# Editing a minibinder against a flavin reductase family protein

Target, a flavin reductase family protein: MEWPVATLSPSEKYNLITDCVVPRPIAWVTSMDATGKINIAPFSYFNIVSSEPMIVSLSVNRRLGQDGSSEQKDTALNLIHGGDCVIHIPSHDHAPAVHATGSGTPPSQAQIDALGLQFSPSQQVKTPRIDNCAVALEGRFLQHIEVAQPVVADLILVEIVHIYAADDLLHNDRVHPEPYAIAANKKP

Starting binder: SKEKLIKIIESMENIERAEKVKDAVHEELNKLEGMEDIGELDSEEYDLMLQLYEAVIARIKYLAAN

Structure prediction before any mutation:
Amino acid sequence: MEWPVATLSPSEKYNLITDCVVPRPIAWVTSMDATGKINIAPFSYFNIVSSEPMIVSLSVNRRLGQDGSSEQKDTALNLIHGGDCVIHIPSHDHAPAVHATGSGTPPSQAQIDALGLQFSPSQQVKTPRIDNCAVALEGRFLQHIEVAQPVVADLILVEIVHIYAADDLLHNDRVHPEPYAIAANKKP
Amino acid sequence: SKEKLIKIIESMENIERAEKVKDAVHEELNKLEGMEDIGELDSEEYDLMLQLYEAVIARIKYLAAN
């Protein structure tokens, strides 16, 4: 089958590209606003950009604002003014919580408690980490690129400044995570 | 049906109720948009909700002018 992209509807474009570009790692990202309110959201438009310096990318889609504008999502807004974050690599046990935090809004304390999520202080950033996640990457905002005209996404580079990995993932001085990721033949 | 929902919106005569419908549709759009970033957007439902949003915005503008 051949698909000239110019012939595709927006829905067909989304489905086709997200069906084809697999597997994708998941960044499960905590960030904070200026008042200290914690946001948590998952992203699969996530890659290593450089190992030295240690840099990753997140592409965060824009959302529809109340006034009909193209509005930055909370993760992008919390980062692009010199913020920080913690990027977690979820395991399969986290899959229900990962999907629940994909609601597009910062979770309430009741939602956090219902998901069994607890936060602990980070080592080098202000944003706390998720306590029961075995891999945490503490990062600071580095660079922002607006994607397309009109803008449809915020591409954000994050410099990683501290890494946590649980001891039971260590074998021969290497980290062996069991990540939850977006795979081919998507879940039912 | 999509056409039925749009006709219901286009027949609203109370601007305060239309504003509440706008807010509810916008909230549903934002929930759907949360799943977009992991490649799990229900894109057909999103297109429907976006059409409803555009219809209610047009209706609010009509009611405010009349």
């Amino acid at each position: 089958m051949e698909w000239p992209v110019a012939t595709l509807s927006p829905s067909e474009k989304y489905n086709l590209i997200t069906d084809c570009v697999v597997p994708r790692p998941i960044a499960w990202v905590t960030s904070m606003d200026a008042t200290g309110k914690i946001n948590i959201a998952p992203f699969s438009y996530f890659n290593i950009v450089s190992s030295e310096p240690m840099i990753v990318s997140l592409s965060v889609n824009r959302r529809l604002g109340q006034d009909g504008s193209s509005e930055q999502k909370d993760t992008a807004l919390n980062l692009i003014h010199g913020g920080d974050c913690v990027i977690h690599i979820p395991s399969h046990d986290h899959a229900p919580a990962v999907h629940a935090t994909g609601s597009g809004t910062p979770p309430s304390q009741a939602q956090i408690d219902a998901l069994g999520l607890q936060f602990s202080p980070s080592q080098q950033v202000k944003t706390p980490r998720i306590d029961n996640c075995a891999v945490a990457l503490e990062g600071r905002f580095l660079q922002h690129i607006e994607v397309a005209q009109p803008v449809v996404a915020d591409l954000i580079l994050v410099e990683i400044v501290h890494i946590y990995a649980a001891d039971d993932l260590l074998h021969n001085d290497r980290v062996h995570p069991e990540p939850y990721a977006i795979a081919a033949n998507k879940k039912p | 049906s999509k056409e039925k929902l749009i006709k219901i919106i286009e027949s609203m005569e109370n601007i305060e109720r239309a504003e509440k419908v706008k807010d509810a549709v916008h909230e549903e759009l934002n929930k759907l948009e949360g799943m977009e970033d992991i490649g799990e957007l229900d894109s057909e439902e999103y297109d429907l909700m976006l059409q409803l949003y555009e219809a209610v915005i047009a209706r609010i503008k009509y009611l405010a002018a009349n």

All structures and binding outcomes here are computed, not measured.

## Round 1

Q: Binder N30 hydrogen-bonds to the backbone of target L64. What does N30Q do?

A: Predicted binding is essentially unchanged, so the starting design remains the baseline. Q30 loses that bond and only grazes target S103, suggesting the bond contributes little.

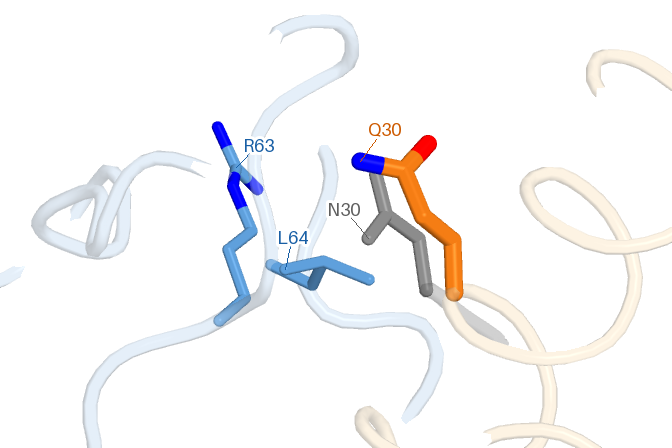
N30Q, with the old side chain gray, the new one orange, and target R63 and L64 blue. Dashes in these pictures mark polar contacts in a single prediction; the text goes by what most predictions agree on, which may be fewer bonds.

## Round 2

Q: Binder I38 packs against target P42, F43 and S44, and M35 against target H99 and G102; binder K22 and G34 make only glancing contact. What follows from K22T, G34E, M35G and I38Q?

A: A large predicted loss, with no reliable bound structure. Removing nonpolar packing at 35 and 38 is a plausible cause, though no edit is isolated.

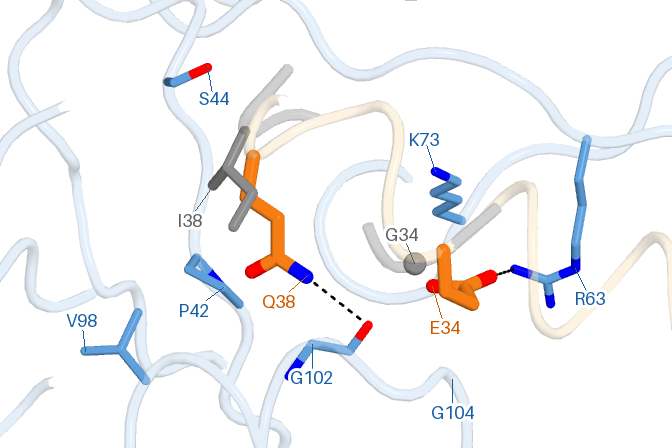
I38Q and G34E, with target P42, S44, K73 and G102.

## Round 3

Q: Binder E36 rests against target Y14 and N61, its backbone bonding to Y14. Does removing its charge with E36Q matter?

A: Predicted binding is stronger, and E36Q enters the baseline. Glutamine makes the same contacts, so they do not explain the gain.

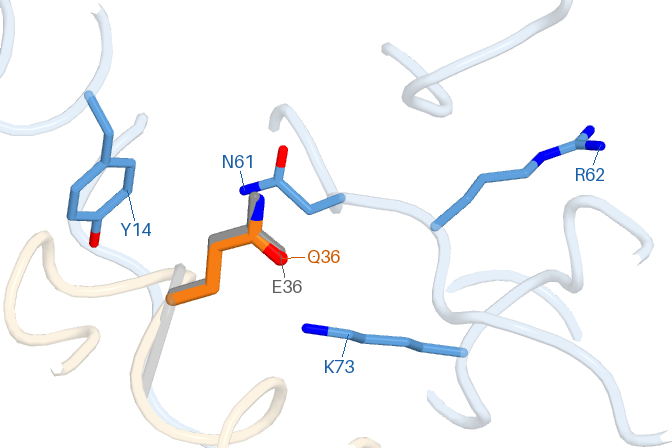
E36Q beside target Y14, N61, R62 and K73.

## Round 4

Q: Binder loop residue L41 meets target Y14 through packing and a backbone hydrogen bond. How does L41F fare?

A: The modelled interface deteriorates. F41 keeps the packing but loses the bond, and binder N30 and E33 lose theirs to target L64. The rigid ring may nudge the binder out of position.

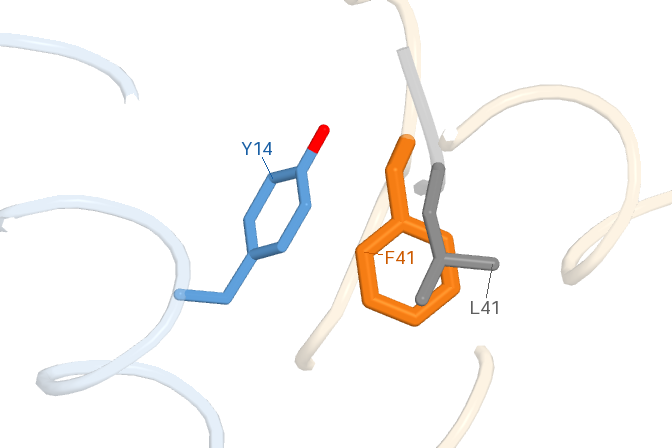
L41F beside target Y14.

## Round 5

Q: L50, in the binder's third helix, just brushes target L64. What does L50R change?

A: It is predicted to be harmless, but is not adopted. R50 lies against L64, while binder H26 loses a bond to target G65; the effects may cancel.

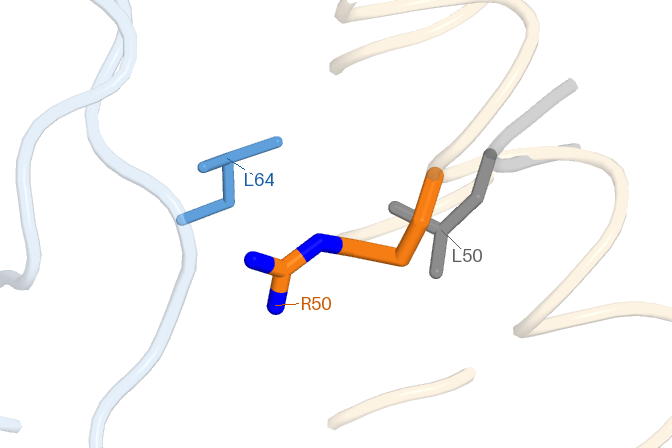
L50R beside target L64.

## Round 6

Q: Binder D37 bonds to target S44 and N61 and forms a salt bridge with K73. Binder G34 skims target S103, while Q36 and Y53 contact target Y14 and L64, respectively. What about G34K, Q36D, D37S and Y53L?

A: Predicted binding is weaker. D36 takes over the salt bridge, but bonds from binder 36 to target Y14 and from 53 to target Q66 vanish. Relocating the carboxylate may not replace D37's network.

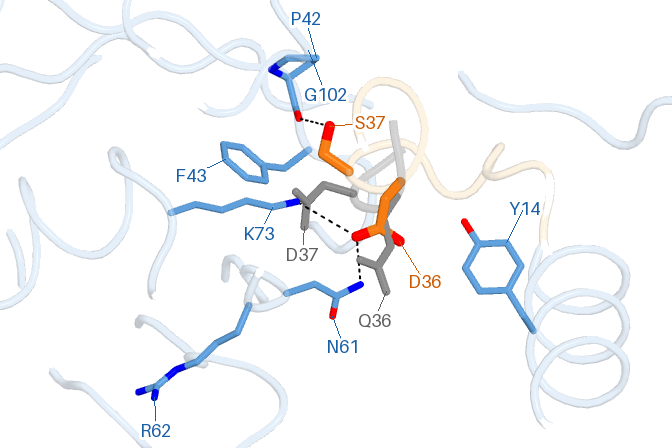
D37S and Q36D, with target Y14, P42, N61 and K73.

## Round 7

Q: Binder N30, Q36, E40 and Y53 hydrogen-bond to target L64, Y14, H99 and Q66, respectively. How do N30E, Q36E, E40Y and Y53H fare?

A: The modelled interface holds level, and the baseline stays. Y40 trades the H99 bond for packing against target H99, I182 and K186, while H53 preserves tyrosine's contacts. Since Q36E undoes an earlier gain, the other edits may compensate.

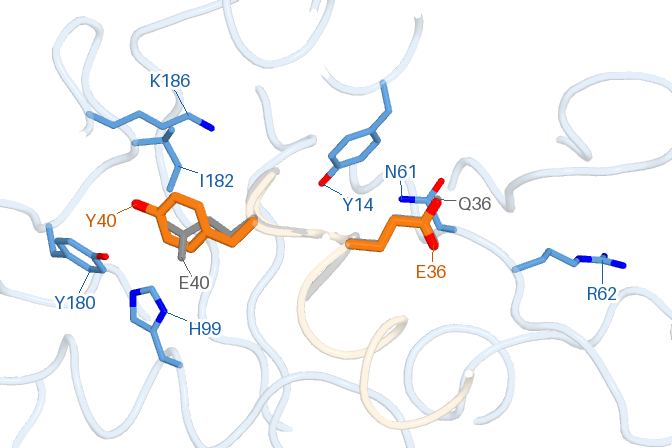
Q36E and E40Y, with target Y14, H99, I182 and K186.

## Round 8

Q: Binder Q36 contacts target Y14 and N61, E40 bonds to target H99, and S43 to target S11 and N15. What comes of Q36S, E40N and S43L?

A: Predicted binding is far weaker, and the binder cannot be placed reliably. Shortening two side chains while enlarging another may spoil the fit, but no contacts are available to check.

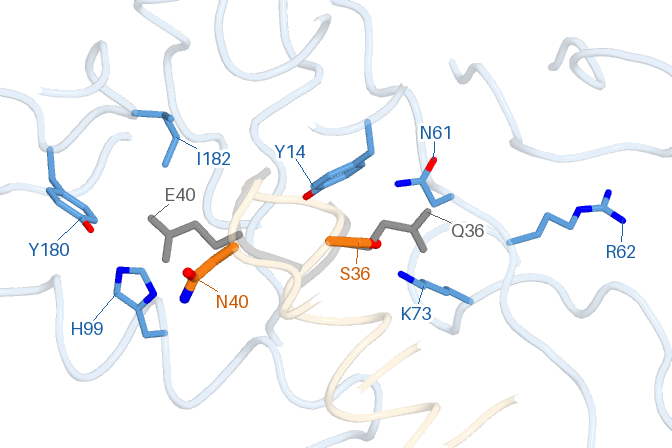
Q36S and E40N, with target Y14, N61 and H99.

## Round 9

Q: Binder D23 grazes target Q66, G39's backbone bonds to target Y14, and Y53 contacts target L64 and Q66. What do D23K, G39V and Y53R do?

A: Together they are predicted to be very harmful, leaving no dependable complex. One possibility is that branched valine cannot fit the loop as glycine does.

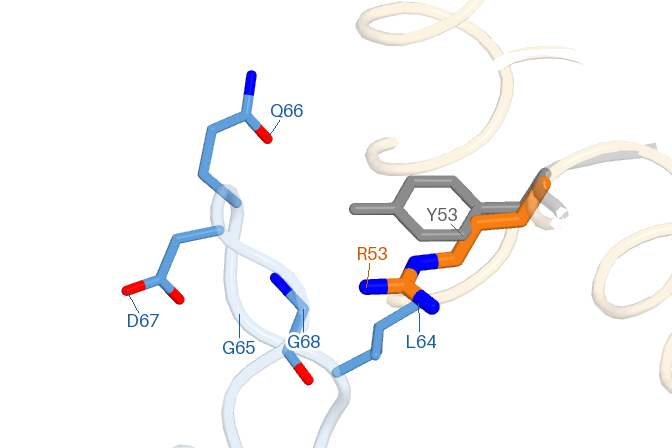
Y53R laid onto the earlier design's pose, with target L64 through G68.

## Round 10

Q: Binder L29 brushes target L64, S43 bonds to target S11 and N15, Y53 contacts target L64 and Q66, and I57 has no steady partner. What follows from L29I, S43A, Y53H and I57L?

A: The modelled interface improves, and all four join the baseline. I29 packs against target L64, A43 against target S11 and Y14, and L57 against target D67. H53 keeps tyrosine's contacts, and binder E44 now bonds to target N15. Broader packing from both helices probably helps, though no single edit can be credited.

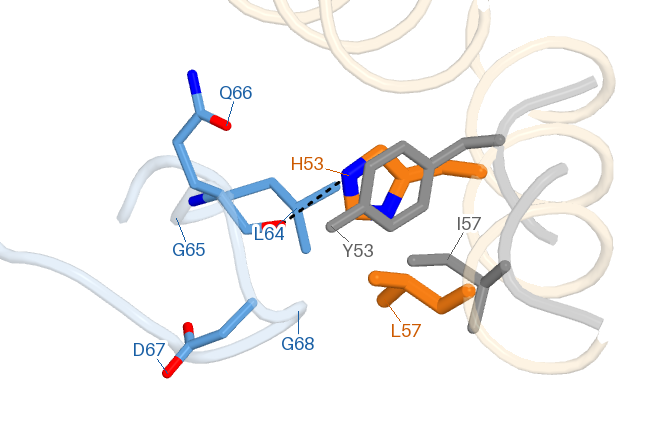
Y53H and I57L, with target L64, Q66 and D67.

## Round 11

Q: Binder M35 lies against target H99 and G102, L41 against target Y14, and L50 near target L64. How do M35Q, L41M and L50R fare?

A: They bring a predicted gain and are carried forward. Q35 hydrogen-bonds to the backbones of H99 and G102, flexible M41 retains the Y14 packing and bond, and R50 rests on L64. L50R alone was neutral earlier, which points toward the other edits; an amide may suit this exposed target backbone.

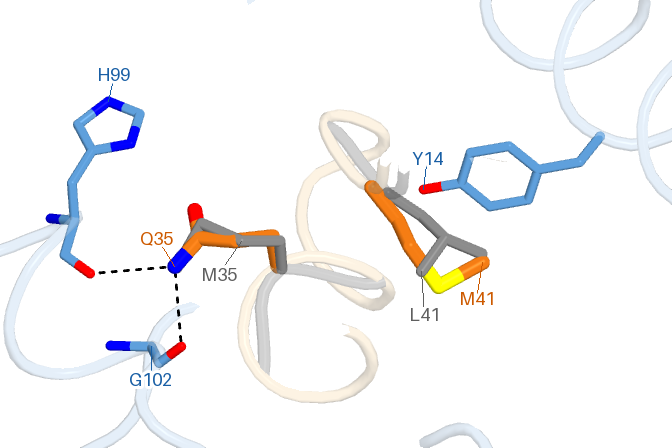
M35Q and L41M, with target Y14, H99 and G102.

## Round 12

Q: Binder Q36 touches target N61, D37 bonds to target N61 and K73, A43 touches target S11, and E44 bonds to target N15. What about Q36V, D37S, A43M and E44Y?

A: Predicted binding is much weaker. S37 keeps a hydrogen bond to K73 but loses the salt bridge and N61 bonds, Y44 has no steady contact, and binder Q35 loses its bonds. The depleted polar network is a likely cause.

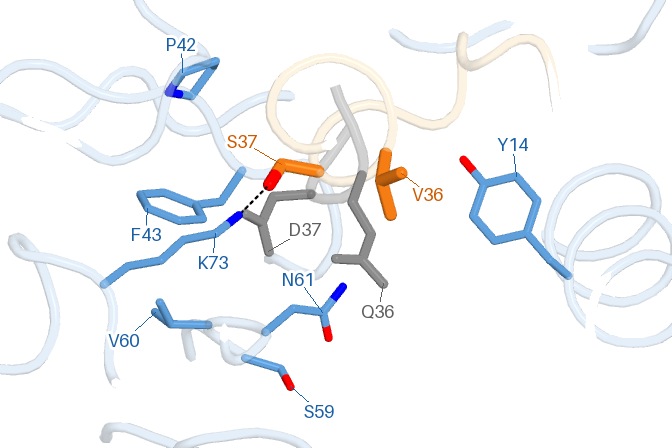
D37S and Q36V, with target Y14, F43, N61 and K73.

## Round 13

Q: Binder G39 lightly touches target Y14, T18, R24 and S44. What happens when G39N adds a side chain?

A: The edit is predicted to be harmful. N39 bonds to target R24 and packs against I182, yet binder Q35 loses its bonds and D37 releases the backbone of target N61. The added bulk seems to displace more valuable neighbours.

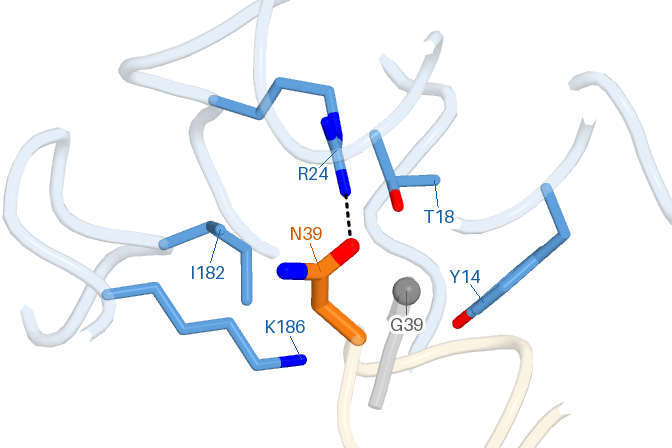
G39N, with target Y14, T18, R24 and I182.

## Round 14

Q: Binder D23 and K31 skim target Q66 and S103, respectively; Q35 bonds to target H99 and G102, and D37 to target S44, N61 and K73. What do D23Y, K31F, Q35H and D37G do?

A: The modelled interface deteriorates sharply, and the binder shifts. G37 makes only backbone bonds to target Y14 and R24, and H35 scarcely reaches G102. Y23's packing against Q66 apparently cannot offset the lost polar anchors.

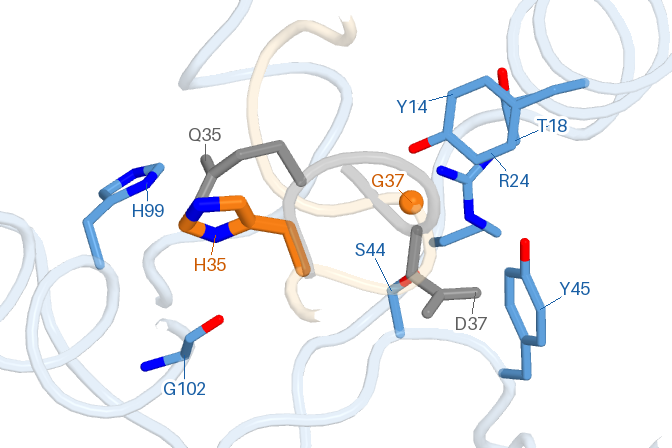
D37G and Q35H, with the old binder laid onto the new pose near target Y14, R24, S44 and G102.

## Round 15

Q: Binder H26 bonds to target L64 and Q66, while G34, Q36 and L57 lie beside target G102, N61 and D67, respectively. What comes of H26Q, G34Y, Q36L and L57N?

A: The predicted loss is large. Y34 and L36 add packing and N57 bonds to Q66's backbone, but Q26 loses histidine's bonds to Q66, and the D67 contact disappears. A looser hold on this target stretch may be responsible.

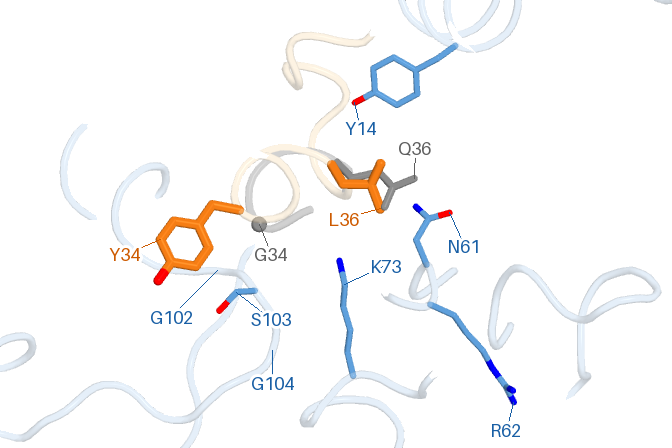
Q36L and G34Y, with target Y14, N61, G102 and S103.

## Round 16

Q: Binder K31 grazes target S103, Q36 touches target N61, and I38 nestles against target P42, F43 and S44. How do K31Y, Q36L and I38S fare?

A: Predicted binding is far weaker. Y31 gains packing and L36 keeps glutamine's contacts, but S38 retains only a backbone bond to S44, and binder Q35 loses its bonds. Serine is probably too small and polar for this patch.

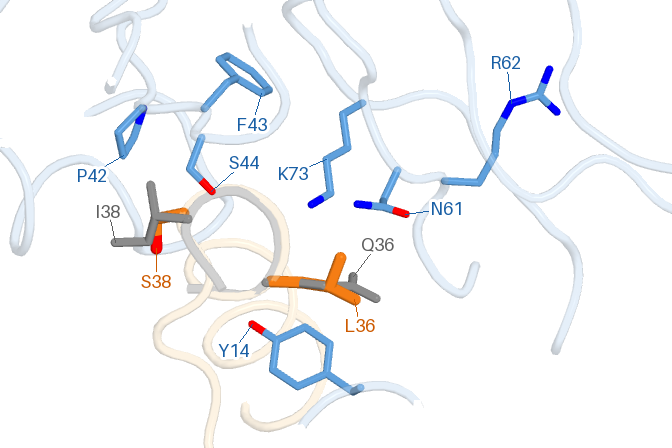
I38S and Q36L, with target P42, F43, S44 and N61.

## Round 17

Q: Binder N30 and G39 make only light contact, Q36 touches target Y14 and N61, and E40 bonds to target Y14 and H99. What about N30E, Q36E, G39Y and E40P?

A: The modelled interface deteriorates. Y39 leans on H99, while P40, lacking a backbone NH and a carboxylate, loses E40's bonds. Binder Q35 and D37 lose the same bonds as with G39N, again suggesting crowding at 39.

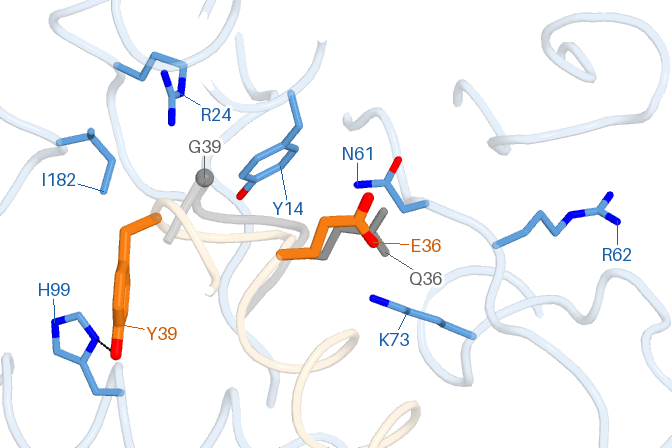
Q36E and G39Y, with target Y14, R24, N61 and H99.

## Round 18

Q: Binder K22, E33 and E40 bond to target Q66, L64 and H99, respectively, and I38 covers target P42, F43 and S44. What follows from K22L, E33K, I38V and E40Q?

A: The set is predicted to be very harmful. Those hydrogen bonds disappear, and the shorter V38 stops packing against S44. K33 bonds to the backbone of target R62 but puts positive charge near target R63 and K73, so repulsion may contribute.

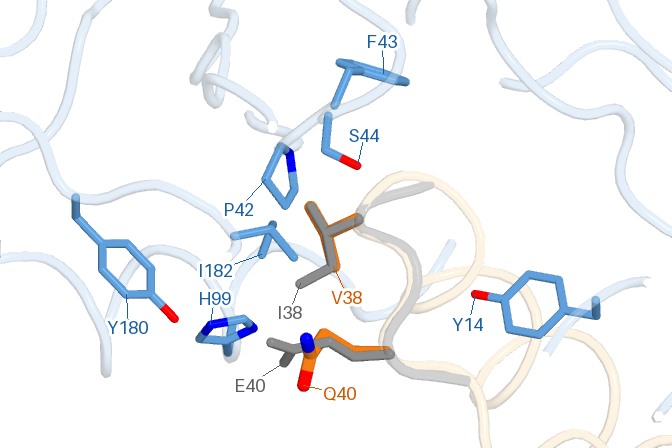
I38V and E40Q, with target P42, F43, S44 and H99.

## What this target wants from a binder

The best design comes from round 11, with far stronger predicted binding than the start. It carries L29I, M35Q, E36Q, L41M, S43A, L50R, Y53H and I57L.

Final binder: SKEKLIKIIESMENIERAEKVKDAVHEEINKLEGQQDIGEMDAEEYDLMRQLHEAVLARIKYLAAN

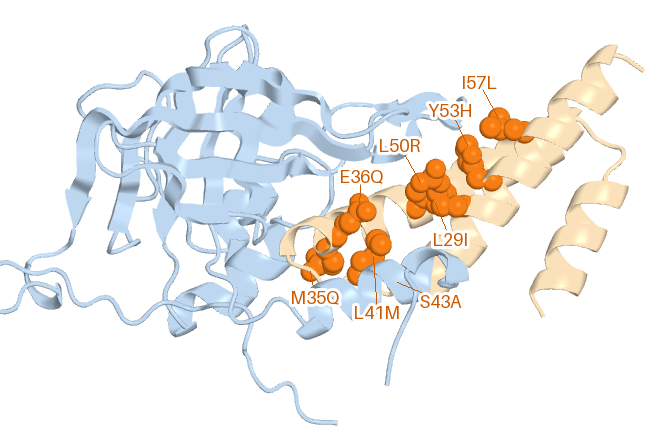
The final complex, with the target pale blue, the binder pale orange and the changed side chains as orange spheres.

The predictions favor a binder centred on aspartate at 37, facing target N61 and K73, and isoleucine at 38, covering target P42, F43 and S44. Every round altering either loses ground, though always alongside other edits. Nearby, they favor glutamine at 35 for bonding to target backbone, glutamine over glutamate at 36, glycine at 39, and methionine or leucine at 41 against target Y14.

Along target L64 to D67, the favored design combines hydrogen bonds from binder H26, E33 and H53 with nonpolar packing from I29 and L57. At the target's S11 to N15 helix, it places a small residue at 43 and polar E44 and D47.

The predictions argue against a side chain at 39 or phenylalanine at 41 and, less directly, against shrinking 37 or 38 or making 33 positive. New contacts appear to be worth little when they unsettle the existing hydrogen bonds.